User: An aspartate stands out among the largely nonpolar residues of this site on a Pseudomonadota substrate binding domain-containing protein.

The target is: MTDRYLDLVAEGVTLAIRIGRLDDSSLVARKLMDNRRLLVASPAYLAQHGAPAAVADLAAHVCLNLAVNRDAELWRLTGPDGERSLRPQGRIRADNGDAIRQLAIDGLGIAFLSSATVAAALDSGELVQVLPQWGGRPSGVYGVCPQRPAPPSARAAMDFLASRWA

The starting nanobody is: QVQLQESGGGLVQAGGSLRLSCAASGTIFRIYGMGWYRQAPGKERELVAGISSDGRTNYADSVKGRFTISRDNAKNTVYLQMNSLKPEDTAVYYCAVLARNYRNGNYFPFYWGQGTQVTVSS

This is the structural model for those sequences.
């Protein structure tokens, strides 16, 4: 689970963006969007390299890795037959999801990114899902406010974010 | 590599029939939907019919009851059977690969064939 905090202009109002599940019932929260890591590639990549038909076929594709450590990130995929894990053997690595998204749009490989990160590219068709029955575990992106009741400014910020991310 | 090969277009008299074919790579065919679009001169390309990878079909209102989309998974081929053709059906017909948008469930084309001309004379 990844948390990010936005410090709003309103005095002392804190809004957190949480990816995953919401397990603290003392928070005021609004689901901003569904979230799941998705396998994506550009139409150009797929035209040149074909699309994988099974998880195992990813071994023959260029996989764009989020490289936080020396080792390639482990991709944990959930699908119709349960879970499968792989360590992609791509030669292209980057240290943030926005960079990986742009590399995928540019046709350099297959990426495994949160749906929130790739939403606009999926809507525009710059990216398409590959292996669409497979992905990360389903989750959500939530706006959470630690203050109860949530101030009008925090509610307005959550409404704005939900409209932008819908 | 992805490749779409349309065939079956031509000239036909009104009331006649044609069958369009589009062969696709097996990987694409198993994963994605397939569709037929058409573009008449001076008009925008419009969806005619679509078929999902599991066989669910969708049709434009203007062709319901006259056109049938089908798929042959053994041949990786999608067909459009066009019956009771009208001069208004004259257009270039394009095969397309369709992806499903995860967020809203809508299908959209992301790869196109070269097109085949269908001309329906009076």
């Amino acid at each position: 689970m990844t948390d990010r905090y936005l410090d709003l202009v309103a005095e002392g109002v804190t809004l957190a963006i949480r990816i995953g599940r919401l397990d603290d019932s003392s928070l005021v929260a609004r689901k901003l969007m569904d979230n799941r890591r998705l396998l994506v590639a550009s139409p150009a990549y797929l035209a040149q390299h074909g699309a994988p038909a099974a998880v195992a076929d990813l071994a023959a594709h260029v996989c764009l890795n989020l490289a936080v450590n020396r080792d390639a990130e482990l991709w944990r995929l959930t699908g119709p037959d349960g879970e499968r894990s792989l360590r992609p053997q791509g030669r292209i690595r980057a240290d943030n999801g926005d960079a990986i998204r742009q590399l995928a749009i540019d046709g350099l490989g297959i990426a495994f990114l949160s749906s929130a990160t790739v939403a606009a590219a999926l809507d525009s068709g710059e990216l398409v899902q590959v292996l669409p029955q497979w992905g990360g575990r389903p989750s959500g992106v939530y706006g959470v406010c630690p203050q109860r009741p949530a101030p009008p400014s925090a509610r307005a910020a959550m409404d704005f974010l939900a409209s932008r991310w819908a | 590599q992805v490749q779409l090969q349309e065939s079956g277009g031509g000239l036909v008299q009104a009331g006649g029939s044609l069958r369009l074919s589009c062969a696709a790579s097996g990987t694409i065919f198993r994963i994605y939907g397939m569709g037929w679009y058409r573009q008449a001169p001076g008009k925008e390309r419009e969806l005619v019919a679509g078929i999902s990878s599991d066989g669910r079909t969708n049709y434009a209102d203007s062709v319901k009851g006259r056109f049938t989309i089908s798929r042959d998974n053994a041949k990786n081929t999608v067909y459009l059977q066009m019956n009771s053709l009208k001069p208004e059906d004259t257009a270039v017909y394009y095969c397309a690969v369709l992806a499903r948008n995860y967020r809203n469930g809508n299908y959209f084309p992301f790869y196109w064939g070269q097109g085949t001309q269908v001309t329906v004379s009076s």

How should I read changes to this binder?

Reply: Every structure and outcome here is a model's prediction, plausible but untested by experiment. Numbering runs sequentially along each chain, without an antibody scheme. Each mutant is compared with the working design, the best so far.

User: In CDR3, binder Arg103 forms a salt bridge with that aspartate, target Asp123, and Phe108 rests on target Gly125 and Val128. Is p.Arg103Tyr/p.Phe108Asp likely to reinforce the interaction?

Reply: No, likely undermine it. No reliable pose emerges. Losing the charge pair or putting an acid against nonpolar surface could be responsible.

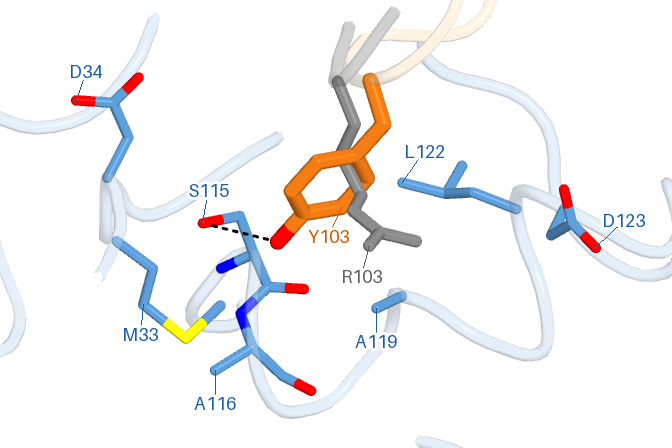
The change p.Arg103Tyr near target Ala119 and Asp123, with old side chain gray, new orange and target blue. Here and below, any dashes link polar atoms that lie close in one sampled model; the text counts only contacts that most of the models share.

User: Binder Arg30 grazes target Ala53, while Asn101 hydrogen-bonds to target Asp123. Could p.Arg30Val/p.Asn101Trp/p.Arg103Lys give a tighter hold?

Reply: No, a looser hold is predicted, with uncertain placement. Lysine keeps the charge, but perhaps lacks arginine's reach, or tryptophan is too bulky.

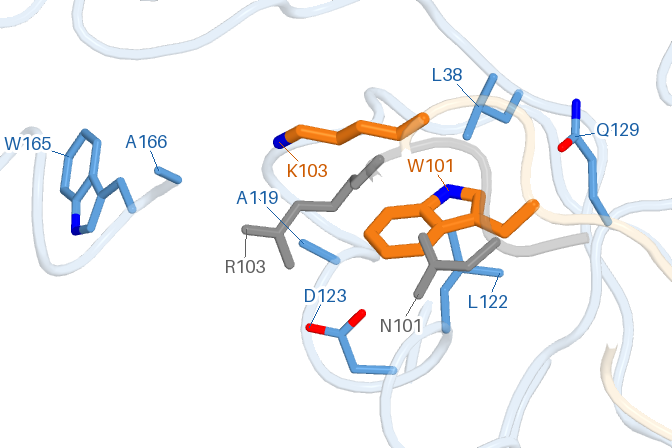
The changes p.Asn101Trp/p.Arg103Lys near target Leu122 and Asp123.

User: Binder Phe110 lies against target Pro43, Leu46 and Val128. Is p.Arg103Ser/p.Phe110Pro a tighter or looser binder?

Reply: Predicted looser, without a dependable pose. Serine cannot form the salt bridge, and proline probably covers less of that hydrophobic patch.

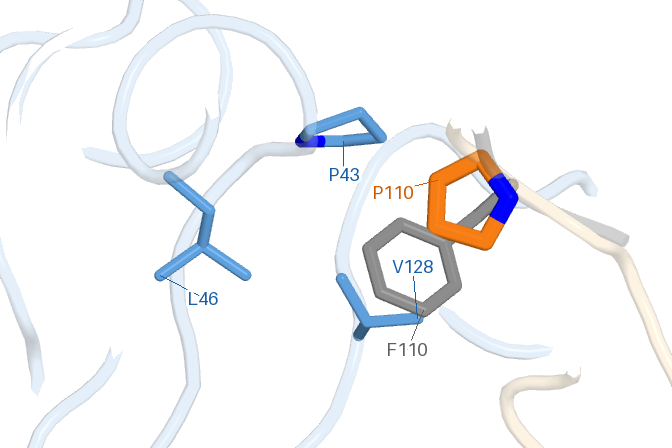
The change p.Phe110Pro, overlaid on the earlier pose, near target Pro43, Leu46 and Val128.

User: Binder Asp54, in CDR2, has no lasting contact. Weaker or stronger with p.Asp54Asn/p.Asn101Tyr, which also replaces the asparagine bonded to target Asp123?

Reply: Weaker, the model suggests, and its position is unclear. As with tryptophan, a ring at 101 may fit poorly.

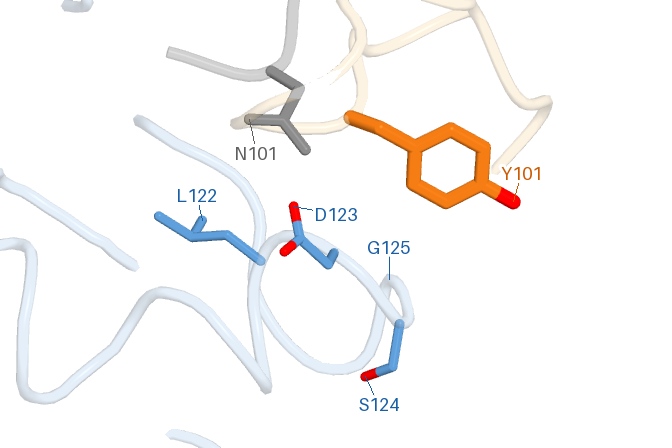
The change p.Asn101Tyr near target Asp123 and Ser124.

User: Binder Tyr102 sits against target Leu38 and Ser115. Should we expect improvement from p.Tyr102Arg/p.Arg103Asp/p.Phe108Tyr?

Reply: No, expect a decline. The pose is unresolved, but an acid at 103 would plausibly repel target Asp123.

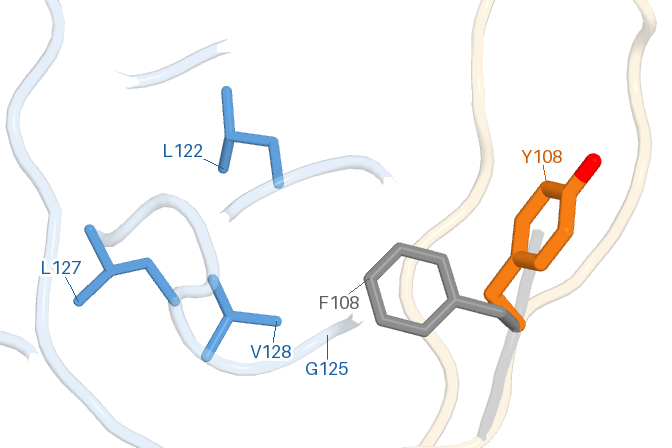
The change p.Phe108Tyr, overlaid on the earlier pose, near target Gly125 and Val128.

User: Is p.Tyr102Phe/p.Arg103Phe, at those same neighboring contacts, likely to reinforce binding?

Reply: No, likely undermine it, with no trustworthy placement. Position 102 keeps its ring, so the missing charge is a suspect, though the hydroxyl goes too.

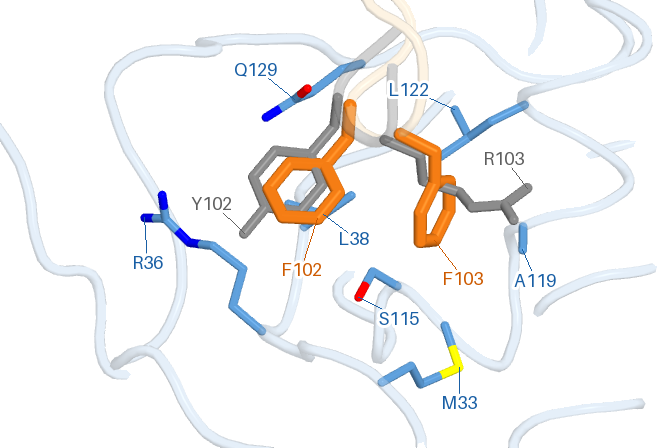
The changes p.Tyr102Phe/p.Arg103Phe near target Leu38, Ala119 and Leu122.

User: In CDR1, binder Thr27 touches target Ala53. Could p.Thr27Met/p.Tyr102Trp tighten the hold?

Reply: No, the computed hold is looser and the pose uncertain. Tryptophan may be too large beside target Leu38, though methionine could contribute.

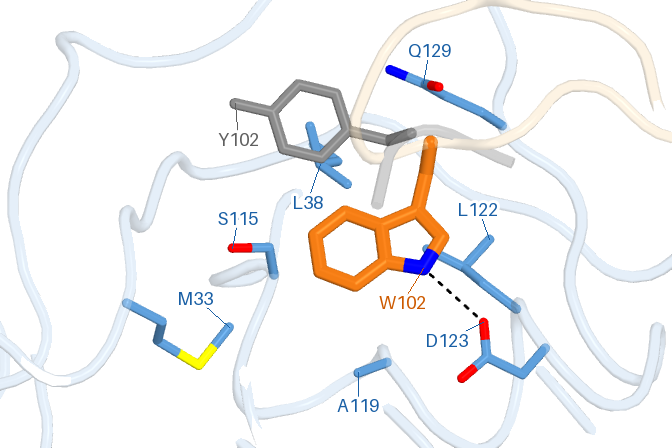
The change p.Tyr102Trp near target Leu38 and Ser115.

User: Binder Asn104 has no stable contact, unlike Asn101 with its bond to target Asp123. Is p.Asn101Lys/p.Asn104Ser tighter or looser?

Reply: Predicted much tighter, so this becomes the working design. Lys101 lies against target Asp123, and Ser104 brushes it. Binder Tyr102 gains a backbone hydrogen bond to that aspartate and contact with target Ala119, while Arg103 loses its contacts with target Ala119 and Ala166. Extra positive charge near the acid may help the loop settle, but neither change is tested alone.

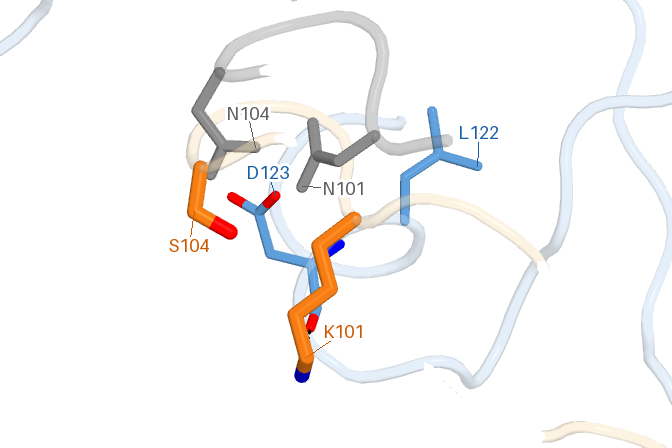
The changes p.Asn101Lys/p.Asn104Ser near target Leu122 and Asp123.

User: Binder Tyr111 rests on target Ala47, and Arg30 still skims target Ala53. Weaker or stronger with p.Arg30His/p.Tyr111Asn?

Reply: Weaker in the prediction. His30 makes no steady contact, and Asn111 hardly reaches the alanine, whose methyl group probably prefers a less polar partner.

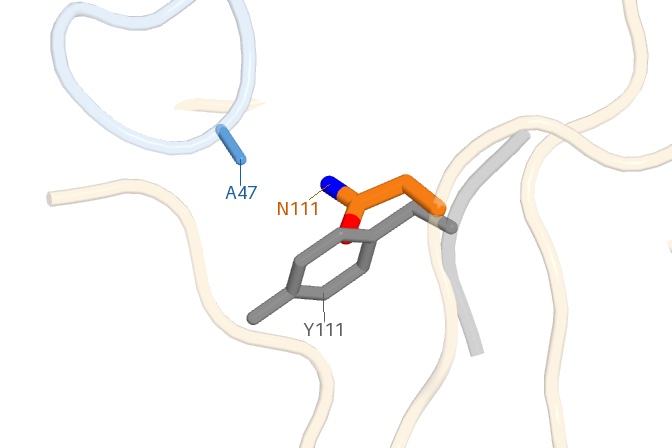
The change p.Tyr111Asn near target Ala47.

User: Binder Thr27 bonds to the backbone of target Ala51, Ile28 grazes that residue, and Ile31 meets target Ala53 and Pro132. Should we expect improvement from p.Thr27Gln/p.Ile28Gly/p.Ile31Val?

Reply: Yes, improvement is expected, and all three carry forward. Gln27 makes a backbone-to-backbone hydrogen bond with target Ala51, which binder Phe29 now contacts too. Gly28 and Val31 touch only lightly. Less bulk and glycine's flexibility may let CDR1 lie closer along this target loop.

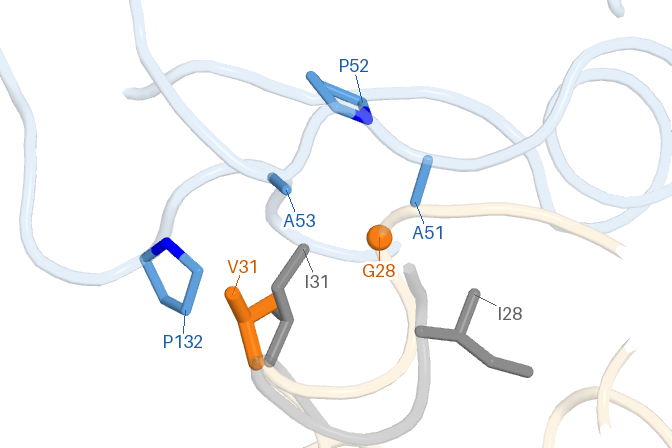
The changes p.Ile28Gly/p.Ile31Val near target Ala51, Pro52, Ala53 and Pro132.

User: Binder Tyr102 now spans target Leu38, Ser115, Ala119 and Leu122, while Phe108 still covers target Gly125 and Val128. Is p.Tyr102His/p.Phe108Pro likely to reinforce the interaction?

Reply: No, likely undermine it severely. No credible pose remains, perhaps because both smaller rings give up hydrophobic coverage.

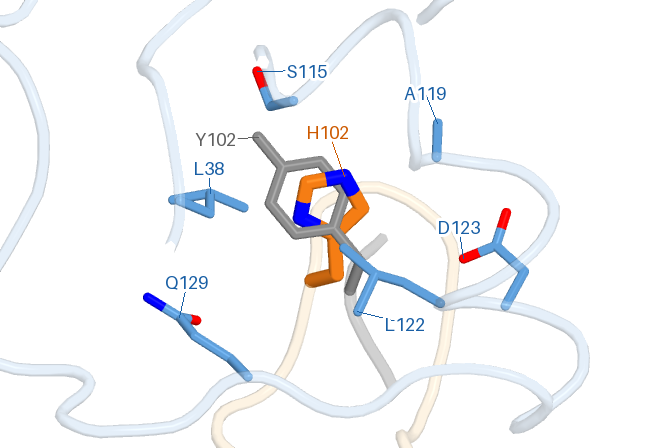
The change p.Tyr102His near target Leu38, Ala119 and Leu122.

User: Binder Arg103 now holds target Asp123 through both backbone and side chain, and Phe110 contacts target Pro43 and Val128. Could p.Arg103Pro/p.Phe110Ile tighten the hold?

Reply: No, a far looser hold is predicted, with no clear placement. Proline has neither the charge nor a backbone NH to donate, and isoleucine may replace the flat ring poorly.

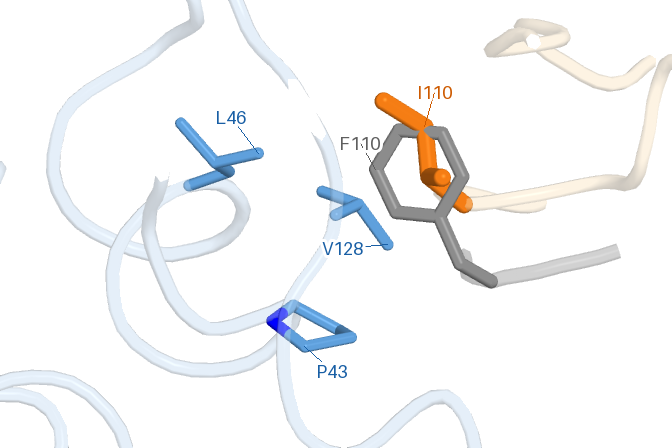
The change p.Phe110Ile near target Pro43, Leu46 and Val128.

User: Is p.Arg103Gln/p.Phe108Tyr, at the contacts with target Asp123, Gly125 and Val128, tighter or looser?

Reply: Modelled as looser. Gln103 has no lasting contact, and Tyr108 keeps the glycine but loses the valine. A neutral amide seems a poor substitute for arginine, and the hydroxyl may shift the ring.

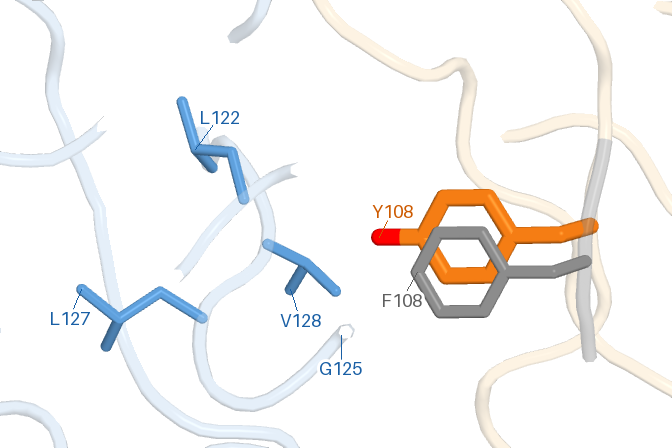
The change p.Phe108Tyr near target Gly125 and Val128.

User: Binder Ala99 touches target Val128. Weaker or stronger with p.Ala99Leu/p.Tyr102Ile?

Reply: Predicted much weaker, without a reliable pose. Leucine may crowd the valine, or isoleucine may fail to cover tyrosine's patch around target Leu38.

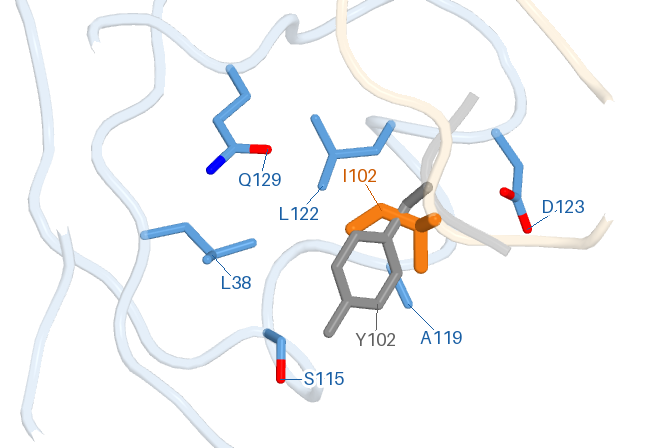
The change p.Tyr102Ile near target Leu38 and Leu122.

User: Binder Gln27 and Gly28 lie along target Ala51, and Lys101 bonds to the backbone of target Asp123. Should we expect improvement from p.Gln27Thr/p.Gly28Ile/p.Lys101Leu?

Reply: No, expect a steep decline. Leu101 touches the aspartate without that bond, and binder Tyr102 loses its own bond there. Thr27 still bonds to target Ala51, but binder Phe29 and Tyr32 lose contact with it. Both loops seem less well seated, so the cause may be shared.

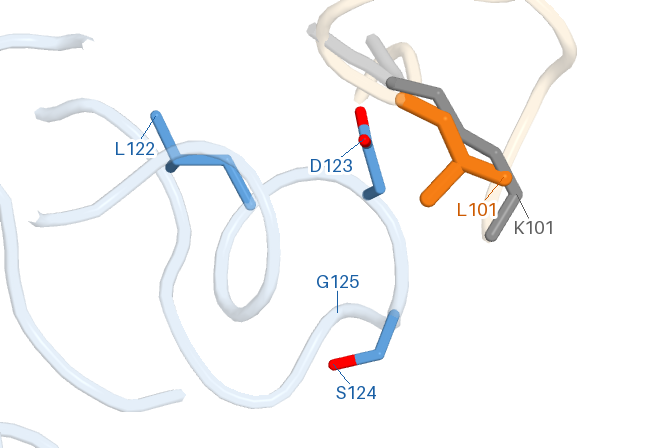
The change p.Lys101Leu near target Asp123 and Ser124.

User: Is p.Tyr102Gln/p.Tyr111Trp, replacing the binder's tyrosines on target Leu38 and Ala47, likely to reinforce binding?

Reply: No, likely undermine it greatly. Trp111 keeps the alanine contact. Gln102 keeps target Ala119 and Leu122 but loses Leu38 and Ser115, and binder Lys101 loses its hydrogen bond. Glutamine probably cannot fill the ring's space.

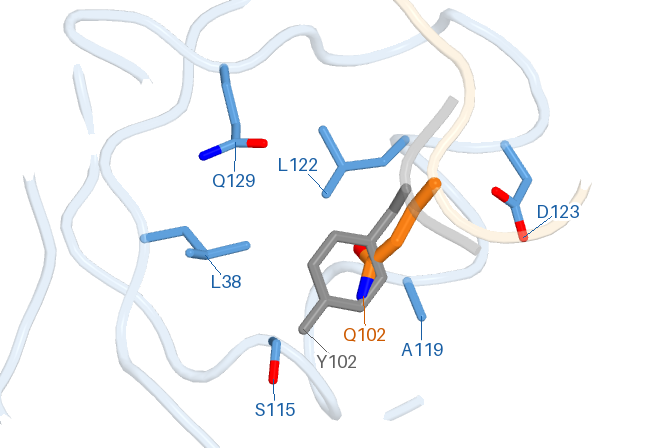
The change p.Tyr102Gln near target Leu38, Ser115, Ala119 and Leu122.

User: Binder Tyr32 contacts target Ala51 and bonds to the backbone of target Gln129, while Tyr111 remains on target Ala47. Could p.Tyr32Ser/p.Tyr111Val tighten the hold?

Reply: Yes, a tighter hold is predicted, making this the working design. Ser32 has no steady contact, while Val111 keeps the alanine. Binder Gln1 gains a backbone bond with target Gln48, and Gln27 settles against target Gly50 and Ala51. Removing bulk may allow a closer approach, although other contacts disappear, including Lys101's hydrogen bond, so the contacts only partly explain it.

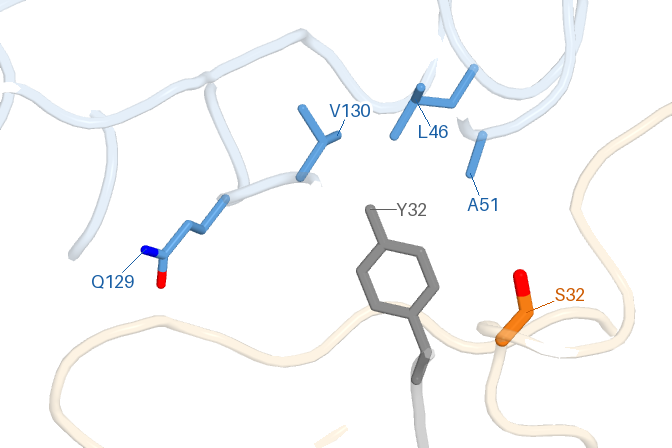
The change p.Tyr32Ser near target Ala51 and Gln129.

User: Binder Phe108 now covers target Pro43, Gly125 and Val128, and Phe110 covers target Pro43, Leu46 and Ala47. Is p.Phe108Arg/p.Phe110Leu tighter or looser?

Reply: Predicted far looser, with placement uncertain. A charge and a smaller side chain probably suit this nonpolar patch poorly.

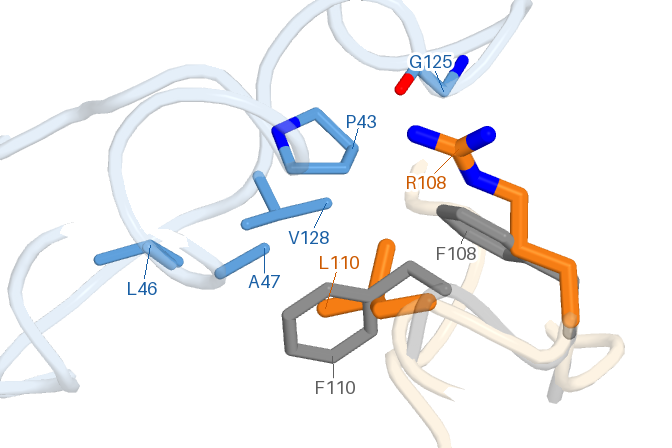
The changes p.Phe108Arg/p.Phe110Leu, overlaid on the earlier pose, near target Pro43, Leu46 and Val128.

User: Which design comes out best?

Reply: The one carrying p.Thr27Gln/p.Ile28Gly/p.Ile31Val/p.Tyr32Ser/p.Asn101Lys/p.Asn104Ser/p.Tyr111Val, predicted to bind far better than the start, with a confidently modelled interface.

Its sequence is: QVQLQESGGGLVQAGGSLRLSCAASGQGFRVSGMGWYRQAPGKERELVAGISSDGRTNYADSVKGRFTISRDNAKNTVYLQMNSLKPEDTAVYYCAVLARKYRSGNYFPFVWGQGTQVTVSS

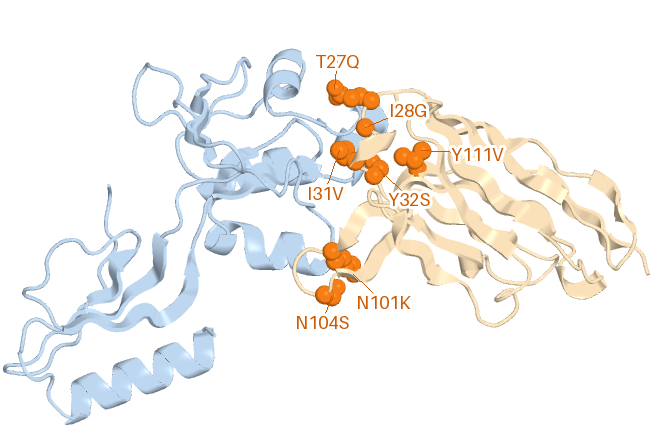
The final complex, target pale blue and binder pale orange, with changed side chains as orange spheres.

User: What does this target want from a binder?

Reply: The predictions favor Arg103 pairing with target Asp123, Lys101 beside target Ser124 and Gly125, and Tyr102 against target Leu38, Leu122 and Gln129. They favor phenylalanines at binder positions 108 and 110, covering the patch around target Pro43, Leu46 and Val128. At the edge, they favor Gln27 along the target's Ala51 backbone, small residues at 28, 31 and 32, and a compact nonpolar residue at 111 against target Ala47.

Changes always came in groups, so these preferences are inferences. The predictions argue against rings at 101, polar or charged side chains on the hydrophobic patch, and replacing Tyr102, Arg103 or either phenylalanine.